# Side chains at the interface between a minibinder and a nucleoid-associated protein

The target, a nucleoid-associated protein from Elusimicrobiota: MELFKMAKEAMSMRSKFSEMDKKLKAHILDIEYKGIKIKVNAKNEFLELSIPDDLLKESKDKIEKVVLNAFSEASKKSQEVMAEEAKKITGGLKIPGM

The starting minibinder, 73 residues long: SSVFLRLKRFLLRLLNSLIRKFQAAVAKDPGSEEYRSTLAKLKKLRRGVVADVEREEADDAAGRALLGGRQPN

Structure prediction before any mutation:
Amino acid sequence: MELFKMAKEAMSMRSKFSEMDKKLKAHILDIEYKGIKIKVNAKNEFLELSIPDDLLKESKDKIEKVVLNAFSEASKKSQEVMAEEAKKITGGLKIPGM
Amino acid sequence: SSVFLRLKRFLLRLLNSLIRKFQAAVAKDPGSEEYRSTLAKLKKLRRGVVADVEREEADDAAGRALLGGRQPN
């Protein structure tokens, strides 16, 4: 009986993880950093990049630095949302060490 | 790795343990349809979780390679 209960709990966890995965992919973040616009979902998948014309007038080194910082900021925001959603799921699951 | 991936790895470890226990139960009582049915379901679930973990590990590695290290400024 305890063994079957543990099996049922394992199946419930997978269902919750599947639902969370769908939710994270559907959660689109619009990030703006120094005129650069990035769309990223909460699974850290980058969907869109827009560089303002004024930035394109800068040196190559400047453009590259600002773009990398924009992606870093976008990734940070994506990971924050992912962590918040994972917290909601673990609050509904009894997982040792969580 | 992310908390999400760590949770899936935990689930994978749990499934490995459960599958071993159900295999032993089936060996002890081969006539139990309930043990056999549950074992089959756990094996199918494990295959799905393995695929999920492998895909996400590959996605994380690709993302790290693409973004590289960020210099402070």
């Amino acid at each position: 009986m305890e063994l079957f209960k543990m099996a049922k709990e394992a199946m419930s966890m997978r269902s919750k993880f599947s639902e969370m995965d769908k939710k994270l992919k559907a959660h689109i973040l619009d990030i703006e950093y120094k005129g650069i616009k990035i769309k990223v979902n909460a699974k850290n998948e980058f969907l869109e990049l827009s560089i303002p014309d004024d930035l394109l007038k800068e040196s190559k080194d400047k453009i590259e630095k600002v773009v990398l910082n924009a992606f870093s900021e976008a990734s940070k925001k994506s990971q924050e949302v992912m962590a918040e959603e994972a917290k909601k799921i673990t609050g509904g699951l009894k997982i040792p060490g969580m | 790795s992310s908390v999400f991936l760590r949770l899936k790895r935990f689930l994978l470890r749990l499934l490995n343990s459960l599958i071993r226990k159900f295999q032993a139960a089936v060996a002890k009582d081969p006539g139990s349809e309930e043990y056999r049915s549950t074992l089959a379901k756990l094996k199918k679930l494990r295959r799905g979780v393995v695929a999920d973990v492998e895909r996400e590990e590959a996605d994380d590695a690709a993302g790290r390679a693409l973004l590289g290290g960020r210099q402070p400024n």

The site was mostly helical and largely hydrophobic. The binder's first helix lay along the target's N-terminal stretch, from Leu3 to Asp21, and also reached target Ala86, Thr90 and the tail around Ile95. Its second helix ran past target Phe4, Met11 and Arg14 toward Phe46 and Phe71.

All structures here were predicted, and every verdict on binding was computed from them rather than measured. Each round mutated the best design so far, called the reference, and was compared with it.

## Around target Leu3 and Phe4

Round 1 changed binder Phe22 to Trp, and the modelled interaction got weaker. From the first helix, the phenylalanine had rested against target Leu3, Phe4 and Ala7. Tryptophan lost Ala7, suggesting that its larger ring fitted this corner less well. Phe22 stayed.

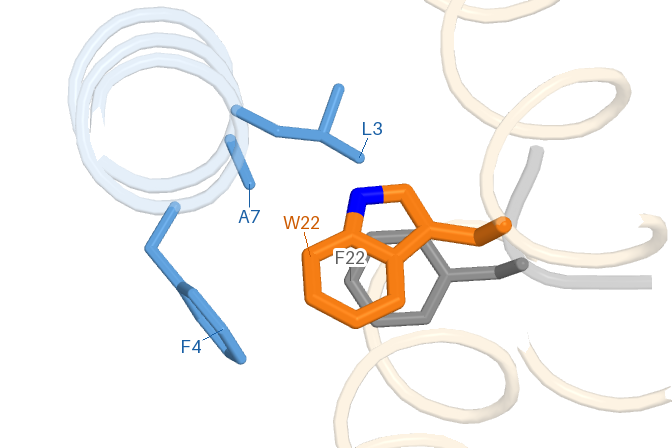
Binder Phe22 to Trp, with the old side chain in gray, the new one in orange, and target Leu3, Phe4 and Ala7 in blue. Each close-up shows one of several predicted models, with close polar atoms joined by dashes; only those that persist from model to model count as bonds in the text.

In round 2, binder Lys21 to Arg was predicted to be tolerated. Both residues carry a positive charge on a long stem, and both leaned on target Leu3, so the swap offered little new. The reference was unchanged.

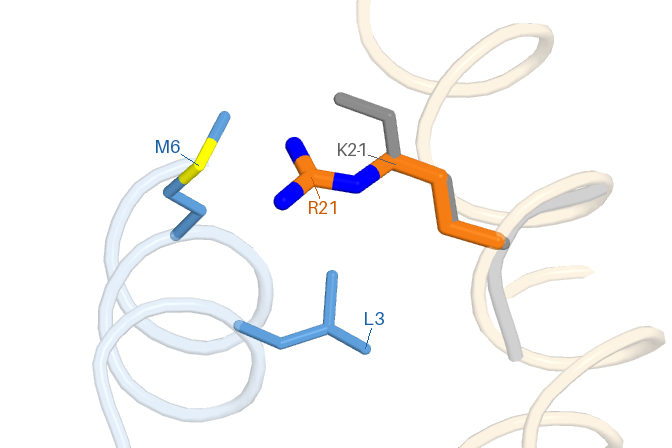
Binder Lys21 to Arg, beside target Leu3 and Met6.

## Target Met13 and the C-terminal tail

Round 3 took binder Phe10 to Leu and came out level in the prediction. The ring had touched target Met13, Ile95 and Pro96, whereas leucine met Ile95 and Met98. One set of hydrophobic contacts apparently stood in for another, and the mutation was not kept.

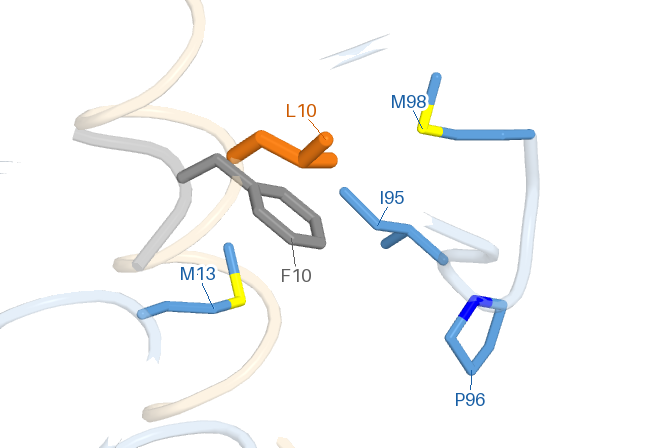
Binder Phe10 to Leu, among target Met13, Ile95, Pro96 and Met98.

Round 4 tried binder Phe10 to Val, and computed binding again held steady. Valine also reached target Ile95 and Met98, so this loop seemed to accommodate nonpolar side chains of quite different sizes. The reference retained Phe10.

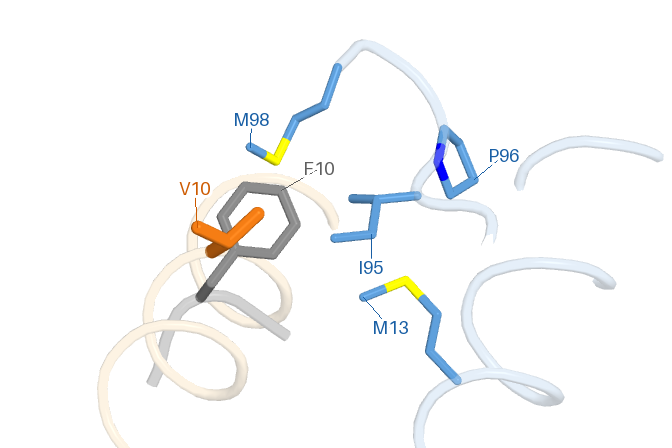
Binder Phe10 to Val, with target Met13, Ile95, Pro96 and Met98.

## The binder's ends and the rim

Round 5 combined binder Ser2 to Phe with Arg70 to His, a pair predicted to be tolerated but not carried forward. Ser2 had only grazed target Met82, and phenylalanine found no lasting partner. Position 70, also in a loop, had none before or after. Hydrogen bonds appeared elsewhere, to target Gly97 and Arg14, without shifting the outcome.

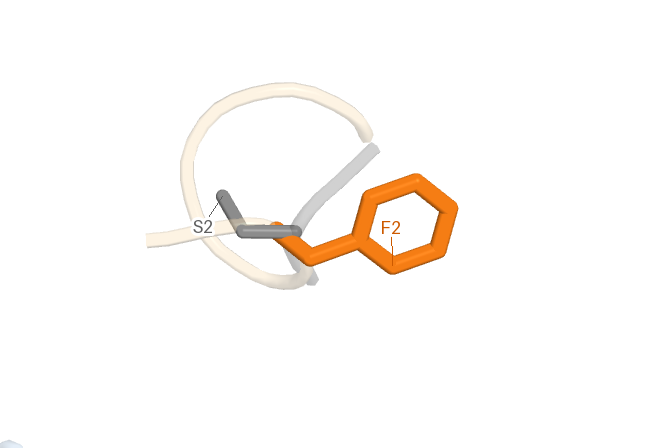
Binder Ser2 to Phe, with the old binder laid onto the new pose and no target residue near enough to draw.

With binder Glu34 to Asp in round 6, the modelled interaction stayed about the same. Either acid lay against target Phe4, so the length of this second-helix side chain appeared unimportant. Glu34 remained.

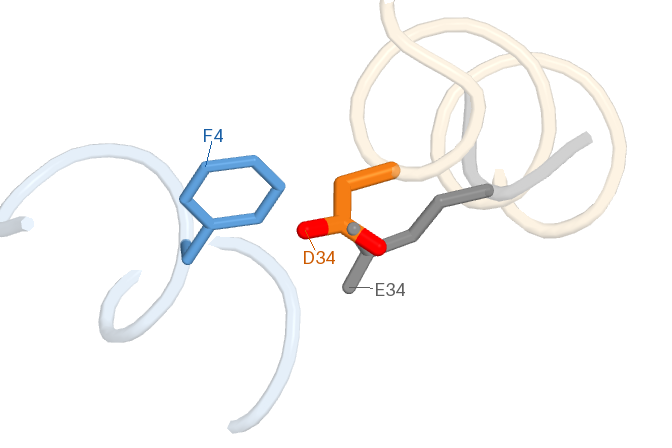
Binder Glu34 to Asp, next to target Phe4.

## The target's N-terminal helix and the Asn44 loop

Round 7 paired binder Leu18 to Ala with Asp59 to His, and computed binding went up. Alanine kept the contact that leucine had made with target Met6. On the second helix, Asp59 had lacked a stable partner, while histidine formed a hydrogen bond to the backbone of target Asn44. Binder Lys8 also gained a salt bridge to target Asp21, though it came near the like charge of Arg14.

The new hydrogen bond may have helped, as may reduced bulk at position 18, but neither mutation was tested alone. Both entered the reference.

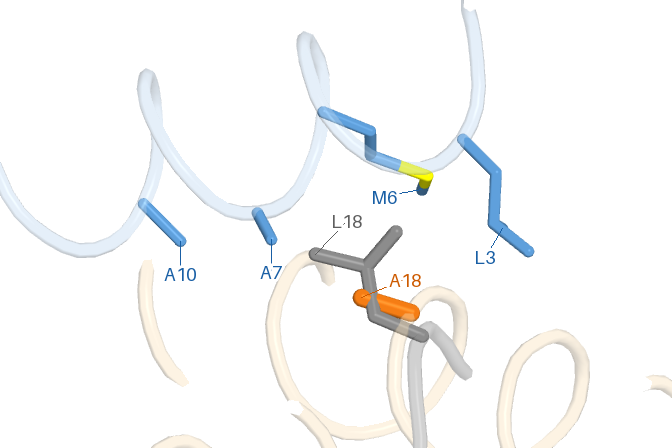
Binder Leu18 to Ala, facing target Leu3, Met6, Ala7 and Ala10.

Round 8 changed binder Phe22 to Leu, which was predicted to be damaging. Leucine held on to target Leu3 but lost Phe4 and Ala7, and it was dropped. With both a larger and a smaller replacement falling behind, phenylalanine's size and flat shape seemed well matched to this spot.

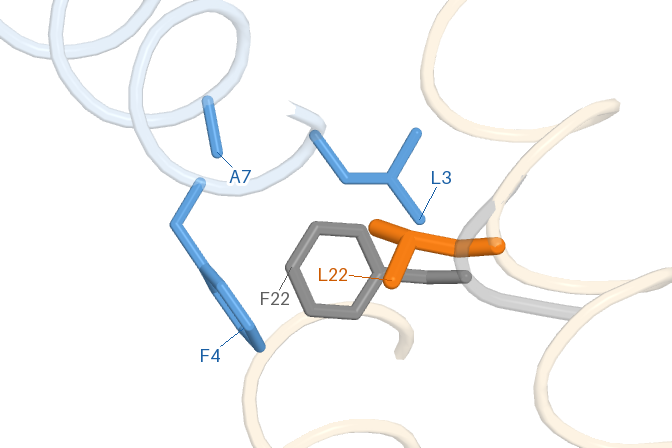
Binder Phe22 to Leu, with target Leu3, Phe4 and Ala7.

In round 9, binder Gly63 to Val came out ahead in the prediction. Glycine had made no consistent contact, whereas valine reached target Phe46, and nearby binder Leu66 picked up target Leu68. Placing a nonpolar side chain where there had been none plausibly buried more of this hydrophobic patch. Val63 joined the reference.

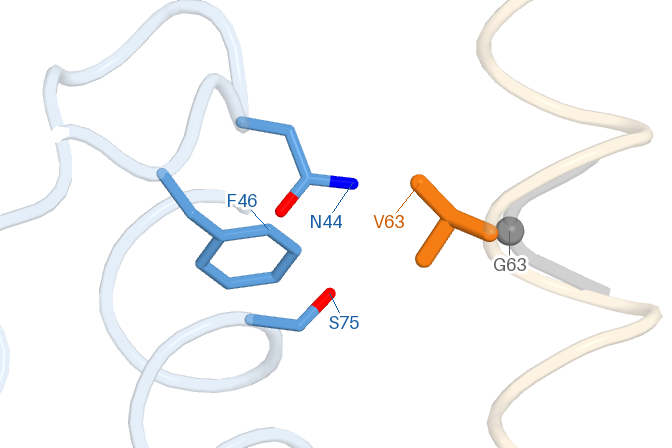
Binder Gly63 to Val, near target Asn44, Phe46 and Ser75.

## The surface around target Phe17

Round 10 took binder Lys8 to Leu, and the modelled interaction got stronger. Lysine had lain against target Phe17 and formed a salt bridge with Asp21, but it also sat close to the target's positive Arg14 and Lys43. Leucine only brushed Phe17, so relief of charge repulsion was a likelier explanation than better packing at this position. Binder His59 also gained a hydrogen bond to the backbone of target Lys43. This variant became the reference.

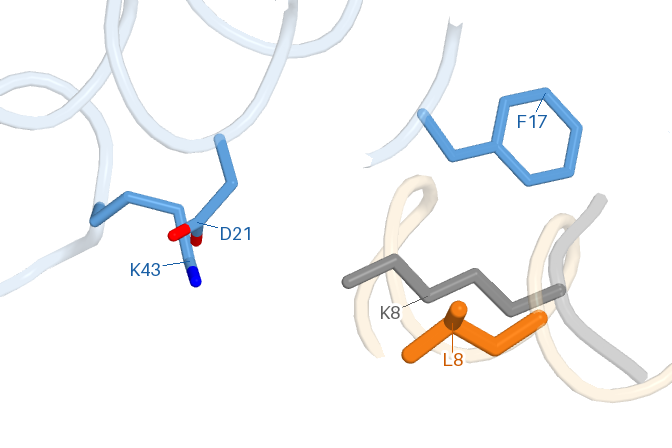
Binder Lys8 to Leu, beside target Phe17, Asp21 and Lys43.

Round 11 combined binder Phe4 to Met with Arg6 to Ser, and computed binding went down. Methionine kept the ring's target partners, Phe17, Met20, Asp21, Lys43 and Met82, and added Leu24. Serine, like arginine, touched target Met98 and hydrogen-bonded to the backbone of Gly97.

The direct contacts therefore explained little. Binder Leu7 lost target Thr90 and binder Leu11 lost target Phe17, hinting that the first helix sat differently. Neither mutation could be blamed alone, and both were discarded.

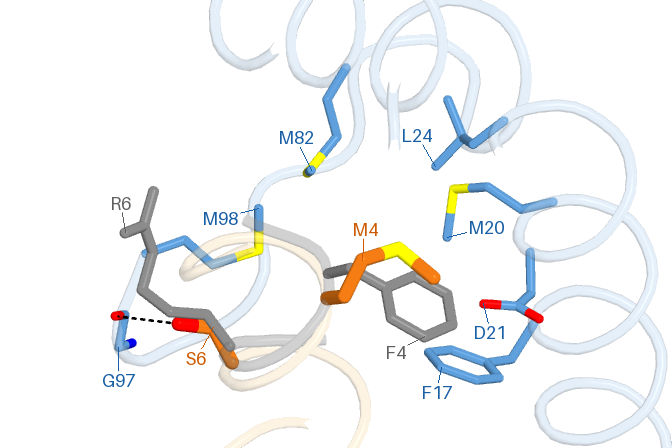
Binder Phe4 to Met and Arg6 to Ser, with target Phe17, Met20, Asp21, Leu24, Met82, Gly97 and Met98.

## Acidic residues on the second helix

Round 12 brought binder Glu34 to Asp into the updated reference, where it was again predicted to be tolerated. The contact with target Phe4 survived the shortening, as before, and the mutation was not adopted.

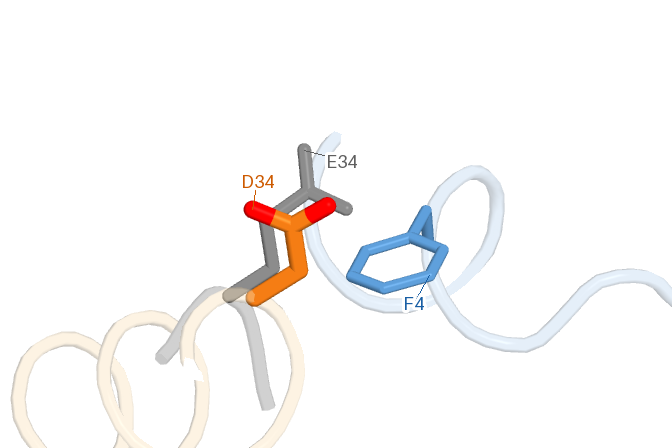
Binder Glu34 to Asp, alongside target Phe4.

In round 13, binder Glu56 to Gln left computed binding about where it was. Glutamate had formed a salt bridge with target Lys43 while sitting near the negative Asp21. Neutral glutamine hydrogen-bonded to Lys43 instead, so the loss of an attraction and of a repulsion may have cancelled. Glu56 stayed.

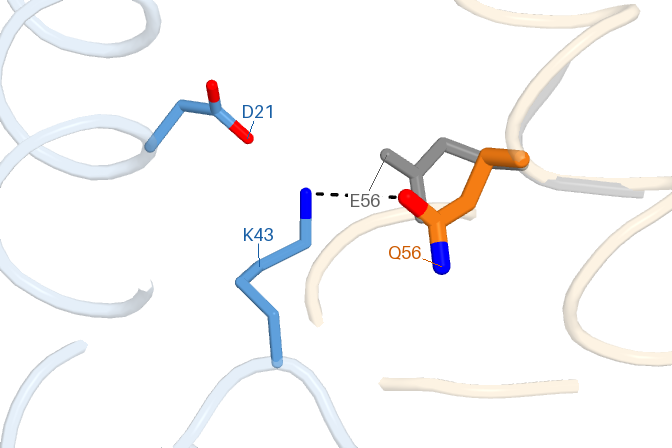
Binder Glu56 to Gln, near target Asp21 and Lys43.

Round 14 changed binder Asp52 to Ala and came out even in the prediction. A salt bridge to target Arg14 gave way to a glancing contact. Ion pairs exposed to water often contribute little net energy, which may have been the case here. The reference stood.

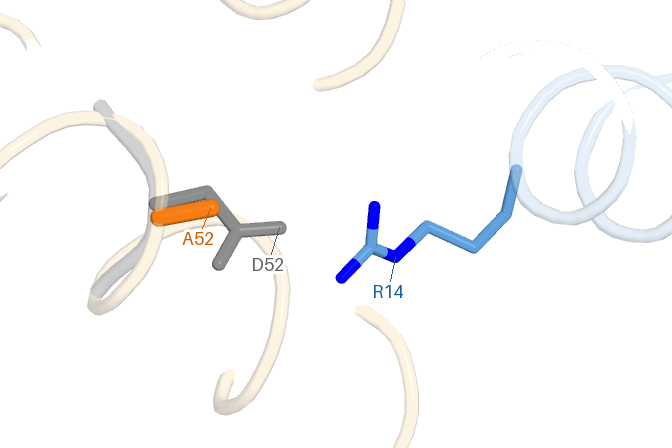
Binder Asp52 to Ala, opposite target Arg14.

## The hydrophobic faces of both helices

Round 15 took binder Phe4 to Ile, giving what was expected to be a weaker binder. Isoleucine kept target Phe17, Met20 and Met82 and added Leu24, but no longer reached Asp21 or Lys43. As in round 11, binder Leu7 and Leu11 lost target Thr90 and Phe17, respectively. The repeated pattern suggested that the aromatic ring helped seat the first helix, and Phe4 was retained.

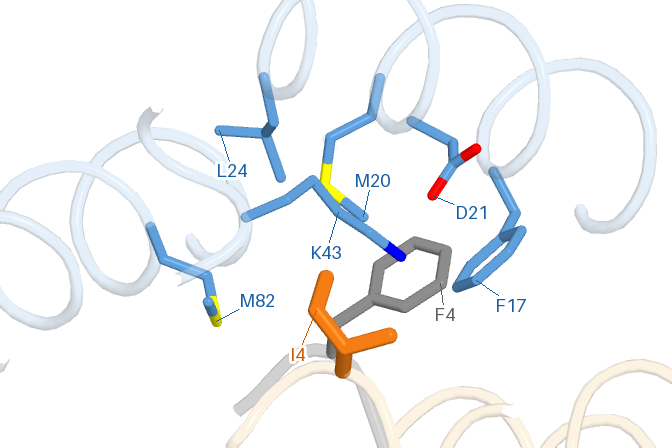
Binder Phe4 to Ile, among target Phe17, Met20, Asp21, Leu24, Lys43 and Met82.

Round 16 paired binder Ala18 to Tyr with Leu45 to Tyr and came out behind in the prediction. Tyr18 reached target Leu3 and Ala10 in addition to Met6, while Tyr45 kept leucine's contacts with target Met11 and Arg14. However, binder Leu14 lost target Met6, and binder Leu15 lost target Ala10. The added bulk may have displaced these neighbours, though the effects of the two tyrosines could not be separated. Neither was kept.

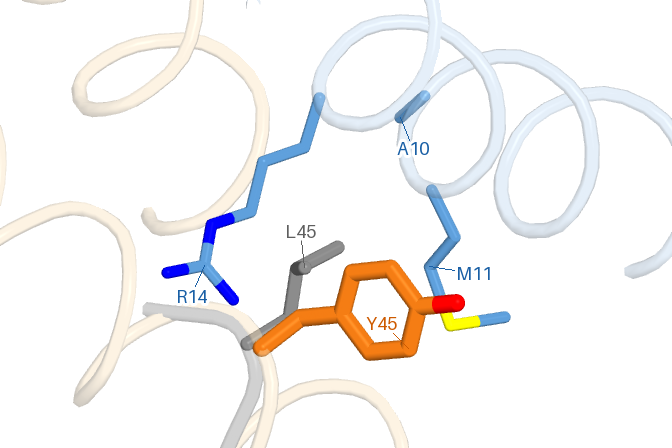
Binder Leu45 to Tyr, with target Ala10, Met11 and Arg14.

In round 17, binder Leu42 to Phe was predicted to be damaging. Both side chains touched target Ala7, so the ring gained no new partner, and binder Leu15 again lost target Ala10. The space probably suited leucine better, and the reference kept it.

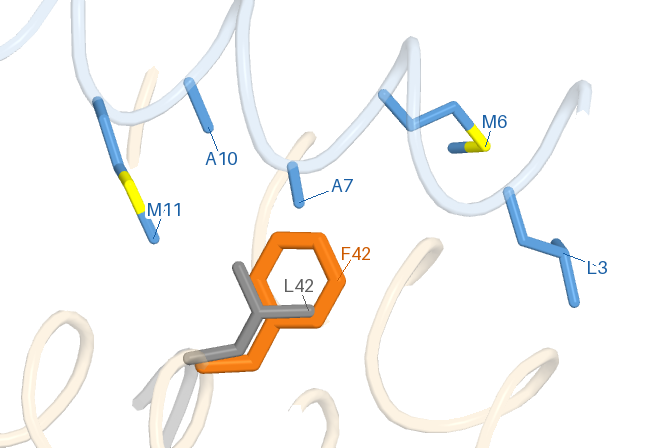
Binder Leu42 to Phe, facing target Leu3, Met6, Ala7, Ala10 and Met11.

## The whole interface

The best design was the reference set in round 10, which carried Lys8 to Leu, Leu18 to Ala, Asp59 to His and Gly63 to Val. It came out far ahead of the start in the prediction, and its interface was modelled with confidence.

Its sequence: SSVFLRLLRFLLRLLNSAIRKFQAAVAKDPGSEEYRSTLAKLKKLRRGVVADVEREEAHDAAVRALLGGRQPN

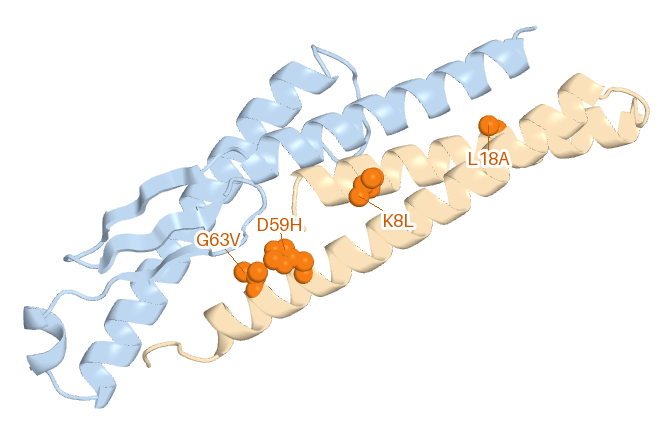
The whole final complex, with the target in pale blue, the binder in pale orange and the side chains that differ from the start as orange spheres.

Against this target, the predictions favored a long hydrophobic face with phenylalanine near each end of the first helix: binder Phe4 against target Phe17 and Met20, and binder Phe22 against target Leu3, Phe4 and Ala7. Leucines lined the stretch between them, and binder position 10 accepted phenylalanine, leucine or valine. At binder position 8, near target Arg14 and Lys43, neutral leucine was preferred to lysine, even at the cost of a salt bridge.

On the second helix, the predictions favored valine over glycine at position 63, beside the target's Asn44 loop. They also favored a histidine at 59 that hydrogen-bonded to that loop's backbone, tested only together with alanine at 18. The binder's acids at 34, 52 and 56 each tolerated the replacement tried. The changes to avoid were replacing either flanking phenylalanine, enlarging binder Leu42 to phenylalanine, and placing tyrosines together at 18 and 45.